The target is 2-oxo-4-hydroxy-4-carboxy-5-ureidoimidazoline decarboxylase from Actinomycetes.

Target sequence: MDVTEFNEMSDRAAEALIRPCAAIDSFVDALLAARPYADLATLLATAEAQAATWTMAEVDSALADHPRIGESLSREGSRESSSTDSSERAPAAASVAMSSSEQSGVDLTDEDLAARLRRGNRAYEERFGRIYLVRAAGRSTAELVEILEQRLGNDPVTESSVTAAQLGEIALLRLRGIFS

Starting binder: MSFFDRVLERLREKDPAAAERLQAYLERNPDKREALREIVEAANRNPSLYNNAGGFEALQGAFIYLKEEAMKDKELRAAMGAFYEALIELLKSQ

Predicted structure:
């Protein structure tokens, strides 16, 4: 889509395209309020700068319905998204659809990698109280597992910053998909 | 006739009850009708919204968001799903 076309869309239509990129009210509101954009580079710079301001409360809220790496979720199989808090705006369902495309390169046929991923995810959630979030697009299963095992060694403050940065990377990737 | 109207007509041909249900909803909710029309017309003008993985997922995500606003009504939700299928059929047939 051309950015000039996005500039002319109603707020409701523009929100429907943006919210699946990151289900954070401050993000959606900032991107709508900064219209019109001169070009895609300006839109992406605005999105990147705004994402750098996210609080961990905003990040954690957006992660509540995000699938784990290796969870190939359909709408029928998503038990975690049955939470009443996530149903009001359908951000979980839209995030699941985009997550499936982003994980298309994830291969779990290697049982050793799959076991490491399961152990790593469990240890990560036990230690940090949130899911392991990483930009999976363009990465192999082995790379994602290695990153997980390295990040398990981070202190909680560092890991919070890394998590927020990964959510911002994912949001920018999704925006590029709209405007490609 | 607009491309949005063509999608509604395709839906009417395939599932008249779904088309009637959706049209009645959209008549009662003109802001949602306009938003849906805008997304559908944008998809028609922008093959990237359905020709590559990122763009296709963004279009699907937008439809899921609008469909979830109608989640209180199972029949309306099903009609939105049928509309999305009719849209994709028309876009891919061009």
């Amino acid at each position: 889509m051309d950015v000039t076309e996005f500039n002319e869309m109603s707020d409701r239509a523009a929100e429907a395209l943006i919210r699946p990129c990151a289900a954070i009210d401050s993000f959606v509101d900032a991107l709508l309020a900064a219209r019109p954009y001169a070009d895609l580079a300006t839109l992406l710079a605005t999105a990147e700068a705004q994402a750098a301001t996210w609080t961990m409360a905003e990040v954690d809220s957006a992660l509540a319905d995000h699938p784990r790496i290796g969870e190939s979720l359909s709408r029928e199989g998503s038990r975690e998204s049955s939470s009443t808090d996530s149903s009001e705006r359908a951000p979980a369902a839209a995030s699941v659809a985009m997550s499936s495309s982003e994980q298309s390169g994830v291969d779990l046929t290697d049982e050793d990698l799959a076991a490491r991923l399961r152990r790593g995810n469990r240890a990560y959630e036990e230690r940090f109280g949130r899911i392991y979030l990483v930009r999976a697009a363009g990465r192999s299963t082995a790379e994602l597992v290695e990153i997980l095992e390295q990040r398990l060694g981070n202190d909680p403050v560092t890991e919070s910053s890394v998590t927020a940065a990964q959510l911002g990377e994912i949001a920018l990737l999704r925006l590029r998909g709209i405007f490609s | 006739m607009s491309f949005f109207d063509r999608v509604l007509e395709r839906l009417r041909e395939k599932d008249p009850a779904a088309a009637e249900r959706l049209q009645a909803y959209l008549e009662r909710n003109p802001d949602k009708r306009e938003a849906l029309r805008e997304i559908v017309e944008a998809a028609n003008r922008n093959p990237s919204l359905y020709n590559n993985a990122g763009g296709f997922e963004a279009l699907q995500g937008a439809f899921i968001y609008l469909k979830e606003e109608a989640m209180k009504d199972k029949e309306l939700r099903a009609a939105m799903g049928a509309f999305y299928e009719a849209l994709i059929e028309l876009l891919k047939s061009q």

Every structure and binding outcome here is a computed prediction, not a measurement.

## Candidate 1

If we make Leu49→Val + Glu57→Asn + Gln60→Leu in the binder, do we lose predicted affinity? Leu49 rests on target Met1 and Ile178, Glu57 lies against target Ala97 and Met98, and Gln60 grazes that same Ala97.

Result: Yes, it falls sharply, and no reliable pose emerges. Shortening two contacting side chains may loosen the fit. The starting design remains the current lead.

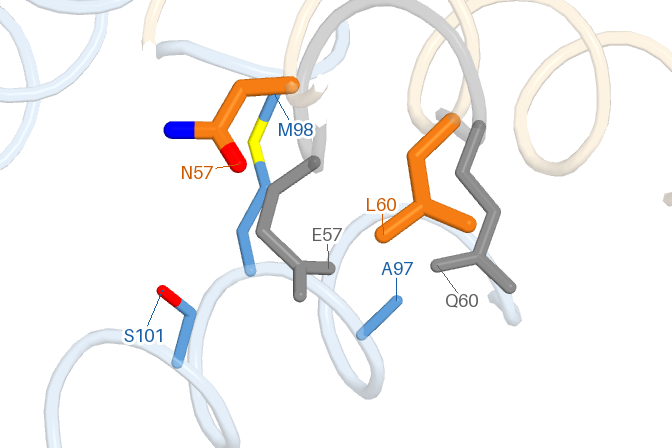
Glu57→Asn and Gln60→Leu near target Ala97, Met98 and Ser101, with old side chains gray, new ones orange and target residues blue. Here and below, any dashes link polar atoms that lie close in one sampled model; the text goes by what most predictions agree on, which may be fewer bonds.

## Candidate 2

If Asn46→Arg + Glu69→Trp were made, would binding suffer? Asn46, in a binder loop, touches target Met1 and hydrogen-bonds to target Glu5. Glu69 forms a salt bridge with target Arg12.

Result: Yes, predicted binding suffers badly. Arg46 gains salt bridges to target Asp2 and Glu5, but Trp69 only brushes the target, and several packing contacts disappear. The new charge pairs apparently cannot cover the losses.

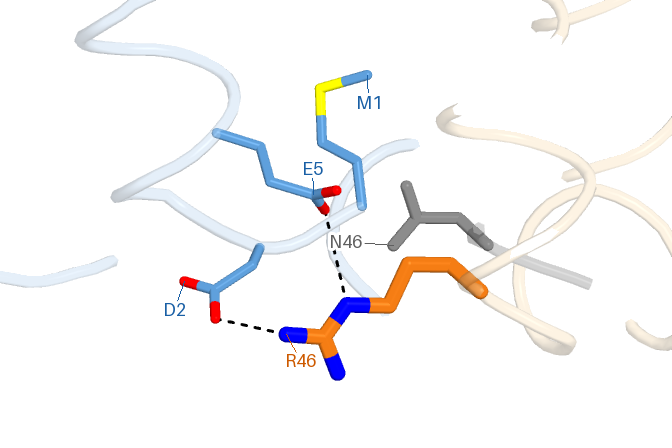
Asn46→Arg beside target Met1, Asp2 and Glu5.

## Candidate 3

If Glu38→Asn + Asn46→His + Tyr65→Phe were the only differences from the current lead, would binding stay the same? All three original residues make hydrogen bonds, to target Ser10, Glu5 and Glu15 respectively.

Result: No, it is predicted to drop steeply, with no dependable pose. Phenylalanine lacks tyrosine's hydrogen-bonding hydroxyl, and the other edits alter polar contacts too, so any could be responsible.

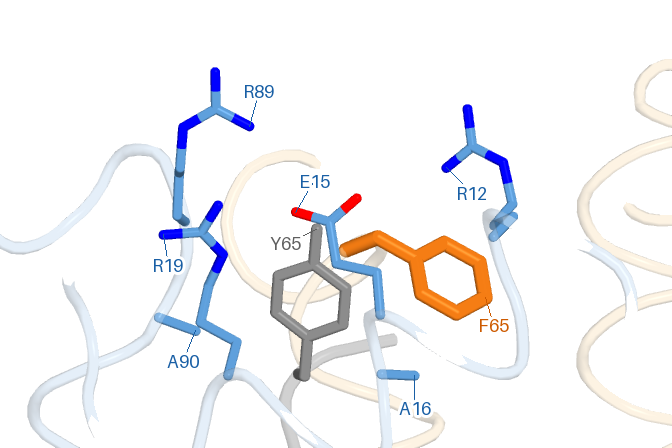
Tyr65→Phe, overlaid on the earlier pose, near target Glu15, Ala16 and Arg19.

## Candidate 4

Is the Ala35→Val + Met71→Gln variant a weaker or stronger partner? Ala35, in binder helix 3, sits against target Arg12 and Ala13. Met71 has no lasting target contact.

Result: Apparently neither, as predicted binding is similar. Val35 touches the same pair and Gln71 stays clear. Binder Asn46 gains a hydrogen bond while Asp31, Lys32 and Ile39 lose contacts, perhaps an even trade. Neither edit is kept.

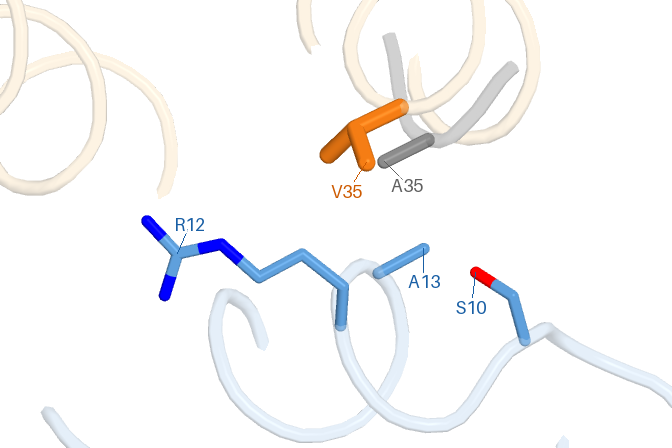
Ala35→Val beside target Ser10, Arg12 and Ala13.

## Candidate 5

Is the Gly61→Pro + Glu68→Ser variant worse at binding than the current lead? Both sit in binder helix 4, where Gly61 skims target Pro20 and Ala94 and Glu68 has no steady partner.

Result: Yes, much worse in the prediction, with no credible pose. Proline lacks the backbone NH that a helix relies on, making it the likelier culprit.

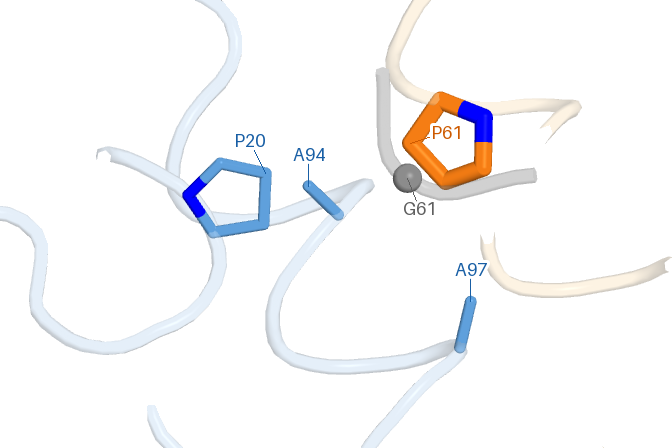
Gly61→Pro, overlaid on the earlier pose, near target Pro20, Ala94 and Ala97.

## Candidate 6

If we make Asn46→Glu + Glu68→Asp + Glu69→Lys, do we lose affinity? Asn46 hydrogen-bonds to target Glu5, Glu68 is unpaired, and Glu69 pairs with target Arg12.

Result: Yes, predicted affinity plunges, and the pose shifts. Glu46 puts negative charge beside target Asp2 and Glu5, while Asp68 and Lys69 find no stable contact. Repulsion and the lost salt bridge plausibly both contribute.

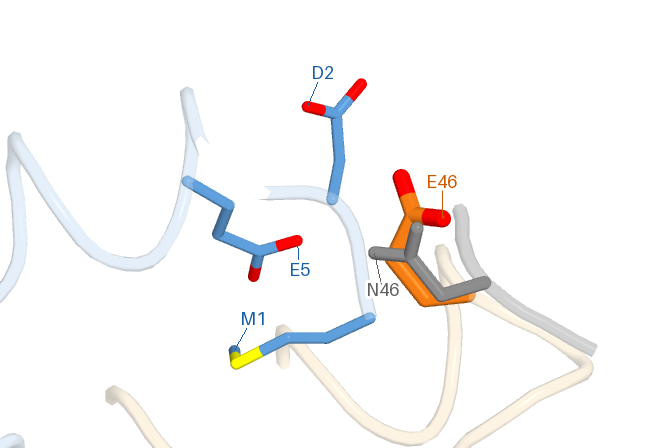
Asn46→Glu beside target Met1, Asp2 and Glu5.

## Candidate 7

If Ser48→His + Ile64→Ser were made, would binding suffer? Ser48 hydrogen-bonds from its loop to the backbone of target Met1. Ile64 covers target Ala93 and Ala94.

Result: Yes, heavily, by prediction, and the binder finds no convincing pose. Histidine may crowd the loop, while serine may be too small to cover the alanines.

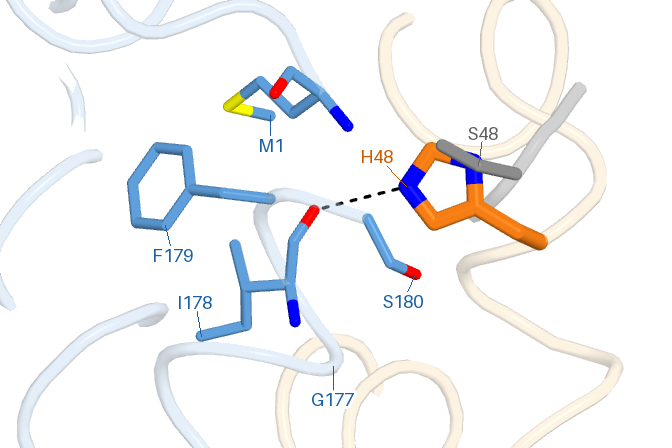
Ser48→His near target Met1, Ile178 and Ser180.

## Candidate 8

If Ala62→Val + Ala70→Phe were the only differences from the current lead, would binding stay the same? Both are in binder helix 4, with Ala62 touching target Ala16 and Ala70 making no steady contact.

Result: No, predicted binding increases, and this becomes the current lead. The pose shifts, with Val62 reaching target Leu17 and Phe70 lying against target Arg12. Binder Leu66 now meets target Ala16, and binder Asn46 bonds to the backbone of target Asp2. Added nonpolar packing probably outweighs the losses, which include binder Glu69's salt bridge, though the two edits cannot be separated.

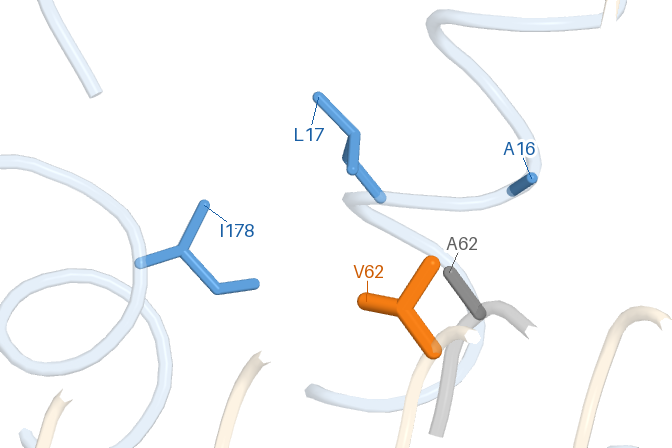
Ala62→Val among target Ala16, Leu17 and Ile178.

## Candidate 9

Is the Glu57→Arg + Ile64→Glu + Glu68→Tyr variant a weaker or stronger partner? Along binder helix 4, Glu57 now rests on target Ser101, Ile64 only skims target Ala93, Ala94 and Ala97, and Glu68 grazes target Ala90.

Result: Stronger, the prediction suggests, and all three edits join the current lead. Arg57 still meets target Ser101, Glu64 settles against target Ala93 and Ala97, and Tyr68 spreads over target Glu88, Ala90 and Ala93. Fuller coverage of this alanine-rich helix is a likely reason, since small side chains leave room for a ring to lie close.

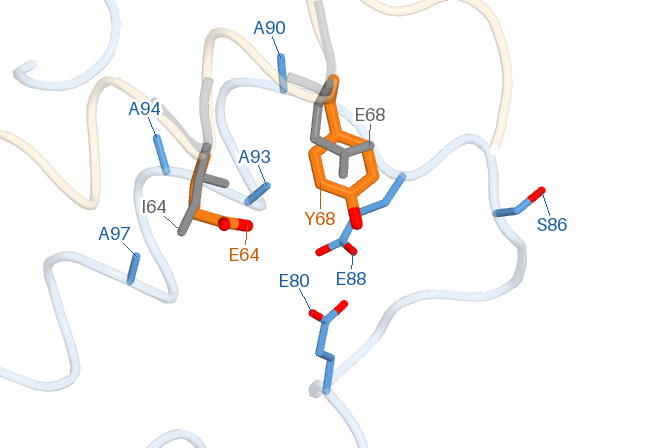
Glu68→Tyr and Ile64→Glu along target Glu88, Ala90, Ala93 and Ala97.

## Candidate 10

Is the Asp31→Ser + Ala58→Arg + Tyr65→Lys variant worse at binding than the current lead? Asp31 touches target Arg12, and Ala58 nestles against target Gly177 and Ile178. Tyr65 spans target Ala16, Arg19, Pro20, Ala90 and Pro91.

Result: Yes, far worse as modelled, with no trustworthy pose. Lysine gives up a broad ring and brings positive charge toward target Arg19, while arginine may not fit alanine's space.

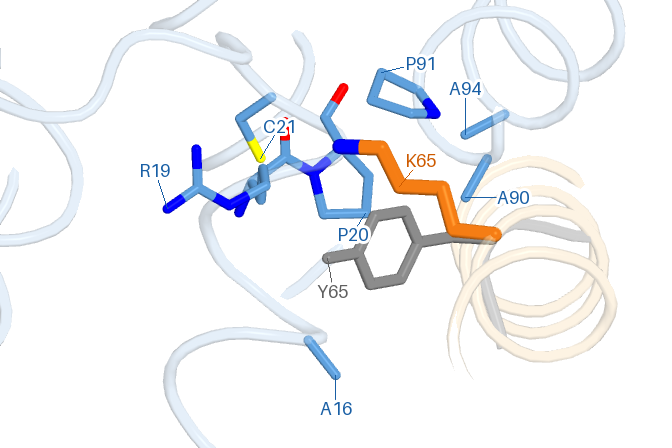
Tyr65→Lys, overlaid on the earlier pose, among target Ala16, Arg19, Pro20, Ala90 and Pro91.

## Candidate 11

If we make Gly54→Ala + Arg57→Asp, do we lose affinity? In binder helix 4, Gly54 brushes target Gly177 and Arg57 leans on target Ser101.

Result: No, predicted affinity is kept. Ala54 makes only glancing contact, and Asp57 stays on target Ser101, adding a hydrogen bond to its backbone. Charge at binder position 57 seems to matter little beside this neutral partner. The current lead is unchanged.

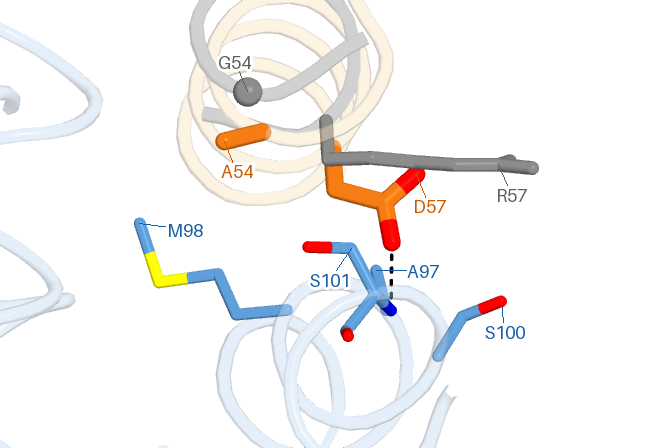
Arg57→Asp and Gly54→Ala near target Ala97, Met98 and Ser101.

## Candidate 12

If Ile39→Trp + Asn46→Met + Arg57→Thr were made, would binding suffer? Ile39 sits on target Ala13, Asn46 hydrogen-bonds to target Asp2 and Glu5, and Arg57 touches target Ser101.

Result: Yes, computed binding suffers greatly. Trp39 extends to target Met1, Met9 and Leu17, and Thr57 hydrogen-bonds to target Ser101. But Met46 loses the asparagine's hydrogen bonds, and binder Leu49, Ala58 and Val62 each lose a packing partner. The bulky tryptophan may disturb the surrounding fit.

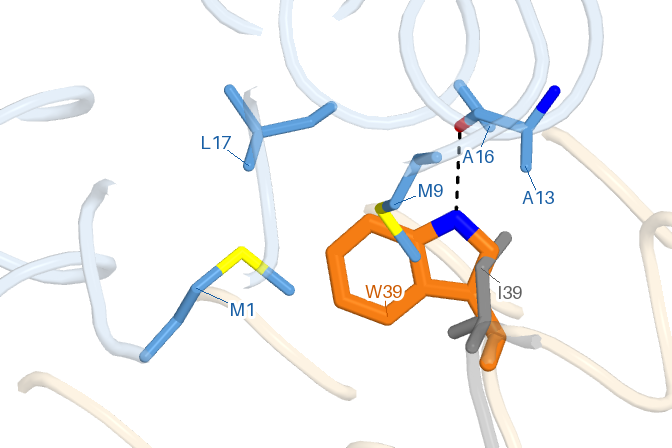
Ile39→Trp among target Met1, Met9, Ala13 and Leu17.

## Candidate 13

If Lys32→Glu + Asn46→Ile + Val62→Trp were the only differences from the current lead, would binding stay the same? Lys32 lies against the like-charged target Arg12, Asn46 bonds to target Asp2 and Glu5, and Val62 meets target Leu17.

Result: No, a large decrease is predicted, and no pose is reliable. Glutamate should suit the arginine, but isoleucine cannot make asparagine's side-chain hydrogen bonds, and tryptophan may overfill valine's space.

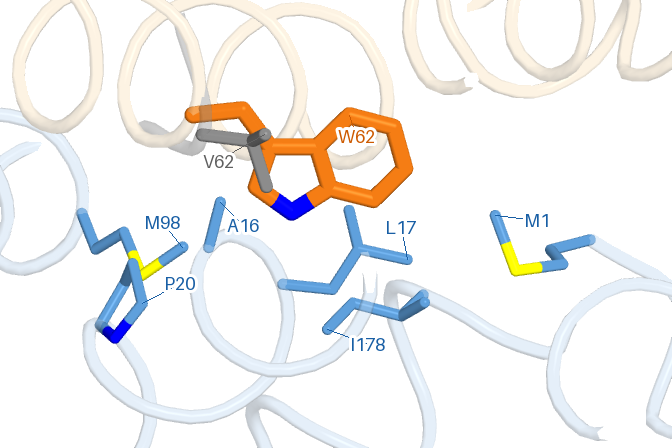
Val62→Trp near target Ala16, Leu17, Pro20 and Ile178.

## Candidate 14

Is the Glu38→Ile + Val62→Ile variant a weaker or stronger partner? Glu38, in binder helix 3, hydrogen-bonds to both the side chain and backbone of target Ser10. Val62 rests on target Leu17.

Result: Much weaker, the prediction suggests, with no settled pose. Removing the glutamate's hydrogen bonds looks the bigger change, although even one extra carbon at binder position 62 could crowd the interface.

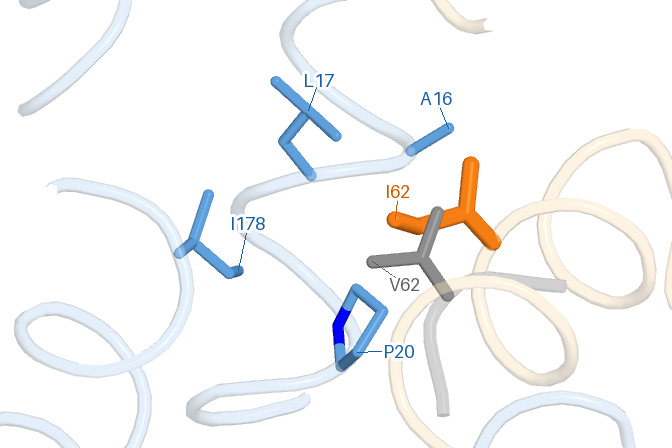
Val62→Ile, overlaid on the earlier pose, near target Ala16, Leu17, Pro20 and Ile178.

## Candidate 15

Is the Glu38→Ile + Arg45→Lys + Arg57→Met variant worse at binding than the current lead? Glu38 holds target Ser10, Arg45 forms a salt bridge with target Glu5, and Arg57 touches target Ser101.

Result: Yes, it is predicted to be far worse, and it docks differently. Ile38 lands on target Leu17, Lys45 just reaches target Ser180, and Met57 meets target His66. Helix 3's polar contacts may be what fixes the binder's orientation.

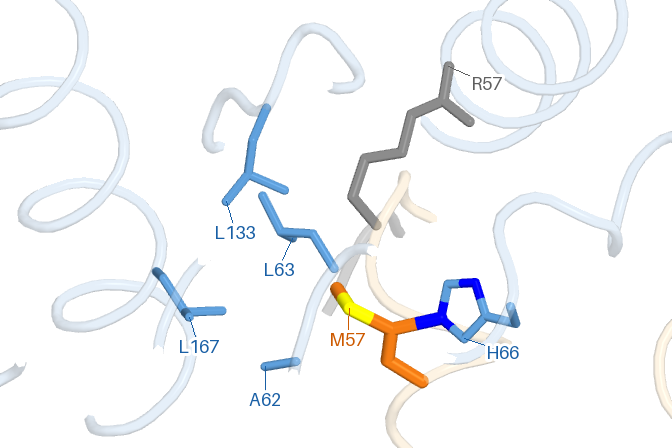
Arg57→Met, with the old binder overlaid on the new pose, near target Leu63, His66 and Leu133.

## Candidate 16

If we make Arg45→Asn + Asn46→Leu, do we lose affinity? These neighbors both engage target Glu5, through a salt bridge and a hydrogen bond respectively.

Result: Yes, modelled affinity falls a long way, leaving no dependable pose. Asparagine is short and uncharged and leucine is nonpolar, so the binder probably loses both holds on that glutamate.

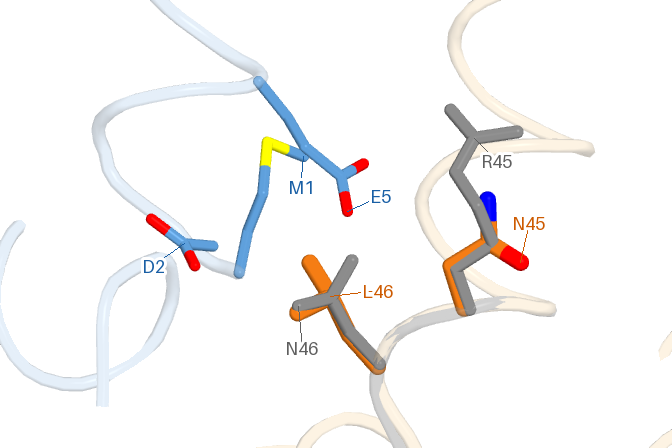
Asn46→Leu and Arg45→Asn, overlaid on the earlier pose, beside target Met1, Asp2 and Glu5.

## Candidate 17

If Asp31→Glu + Asn46→Val + Leu66→Arg were made, would binding suffer? Asp31 touches target Arg12, Asn46 bonds to target Asp2 and Glu5, and Leu66 grazes target Ala16.

Result: Yes, predicted binding suffers severely, and the binder adopts another pose. Glu31 loses contact, Val46 moves onto target Leu17 and Ile178, and Arg66 forms salt bridges with target Glu15 and Asp29 while nearing the like-charged Arg19. The new pairings likely cannot replace the original fit.

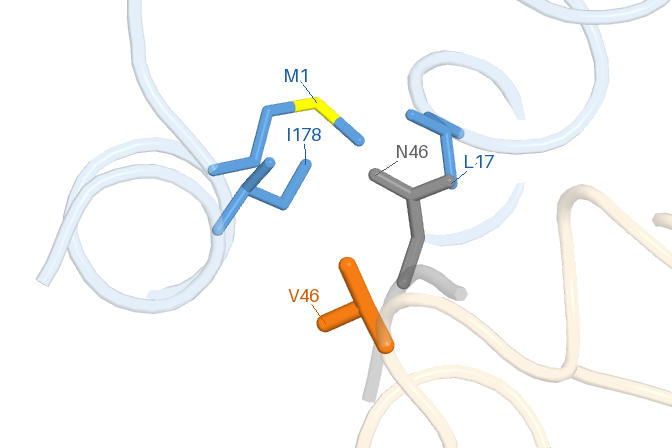
Asn46→Val, with the old binder overlaid on the new pose, near target Met1, Leu17 and Ile178.

## Candidate 18

If Arg45→Pro + Ser48→Ala + Tyr68→Phe were the only differences from the current lead, would binding stay the same? Arg45 pairs with target Glu5, Ser48 skims target Met1 and Ser180, and Tyr68 covers target Glu88, Ala90 and Ala93.

Result: No, it is expected to decrease greatly, and no convincing pose appears. Proline removes the salt bridge and may distort binder helix 3, which could mask any effect of the two lost hydroxyls.

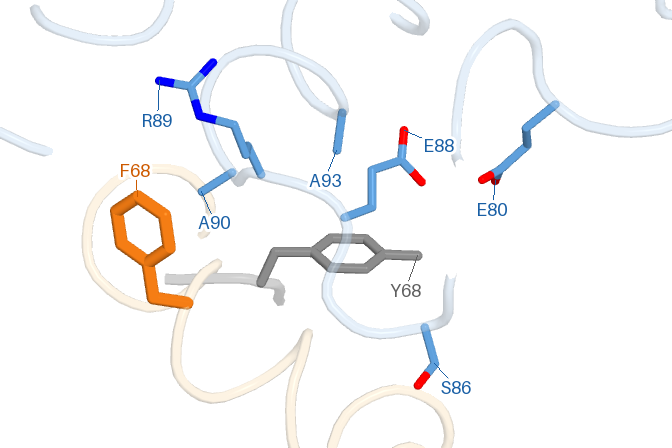
Tyr68→Phe, overlaid on the earlier pose, near target Glu88, Ala90 and Ala93.

## What the predictions favor

Candidate 9 is the best design overall, carrying Glu57→Arg + Ala62→Val + Ile64→Glu + Glu68→Tyr + Ala70→Phe. Its modelled interface is confident, and its predicted binding is far better than the starting binder's.

Final binder: MSFFDRVLERLREKDPAAAERLQAYLERNPDKREALREIVEAANRNPSLYNNAGGFRALQGVFEYLKYEFMKDKELRAAMGAFYEALIELLKSQ

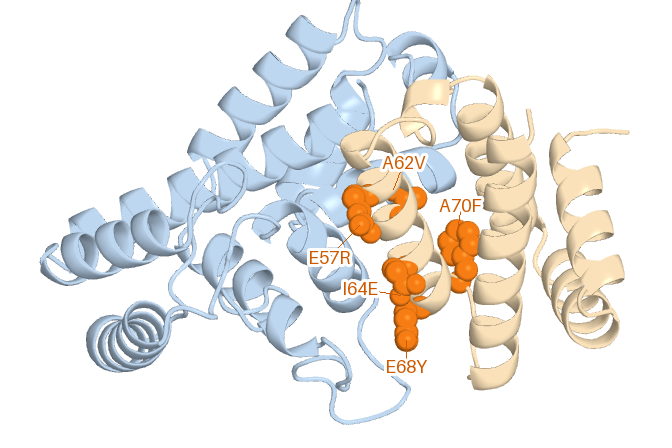
The final complex, with the target pale blue, the binder pale orange and side chains that differ from the start as orange spheres.

The predictions favor polar anchors on binder helix 3 and the following loop: Glu38 for target Ser10, Arg45 for target Glu5, and Asn46 for target Asp2 and Glu5. Every candidate replacing one fares far worse, though always alongside other edits.

Along binder helix 4, they favor packing matched to the space: small Ala58 against target Gly177 and Ile178, mid-sized Val62 on target Leu17, and Glu64 along target Ala93 and Ala97. Aromatic rings cover the rest, with Tyr65 over target Arg19, Pro20 and Pro91, Tyr68 over target Ala90 and Ala93, and Phe70 on target Arg12. Binder position 57 appears to accept either charge.

They argue against proline in these helices, much larger side chains at binder positions 39, 58 and 62, negative charge beside target Asp2 and Glu5, and giving up the polar anchors for new contacts elsewhere.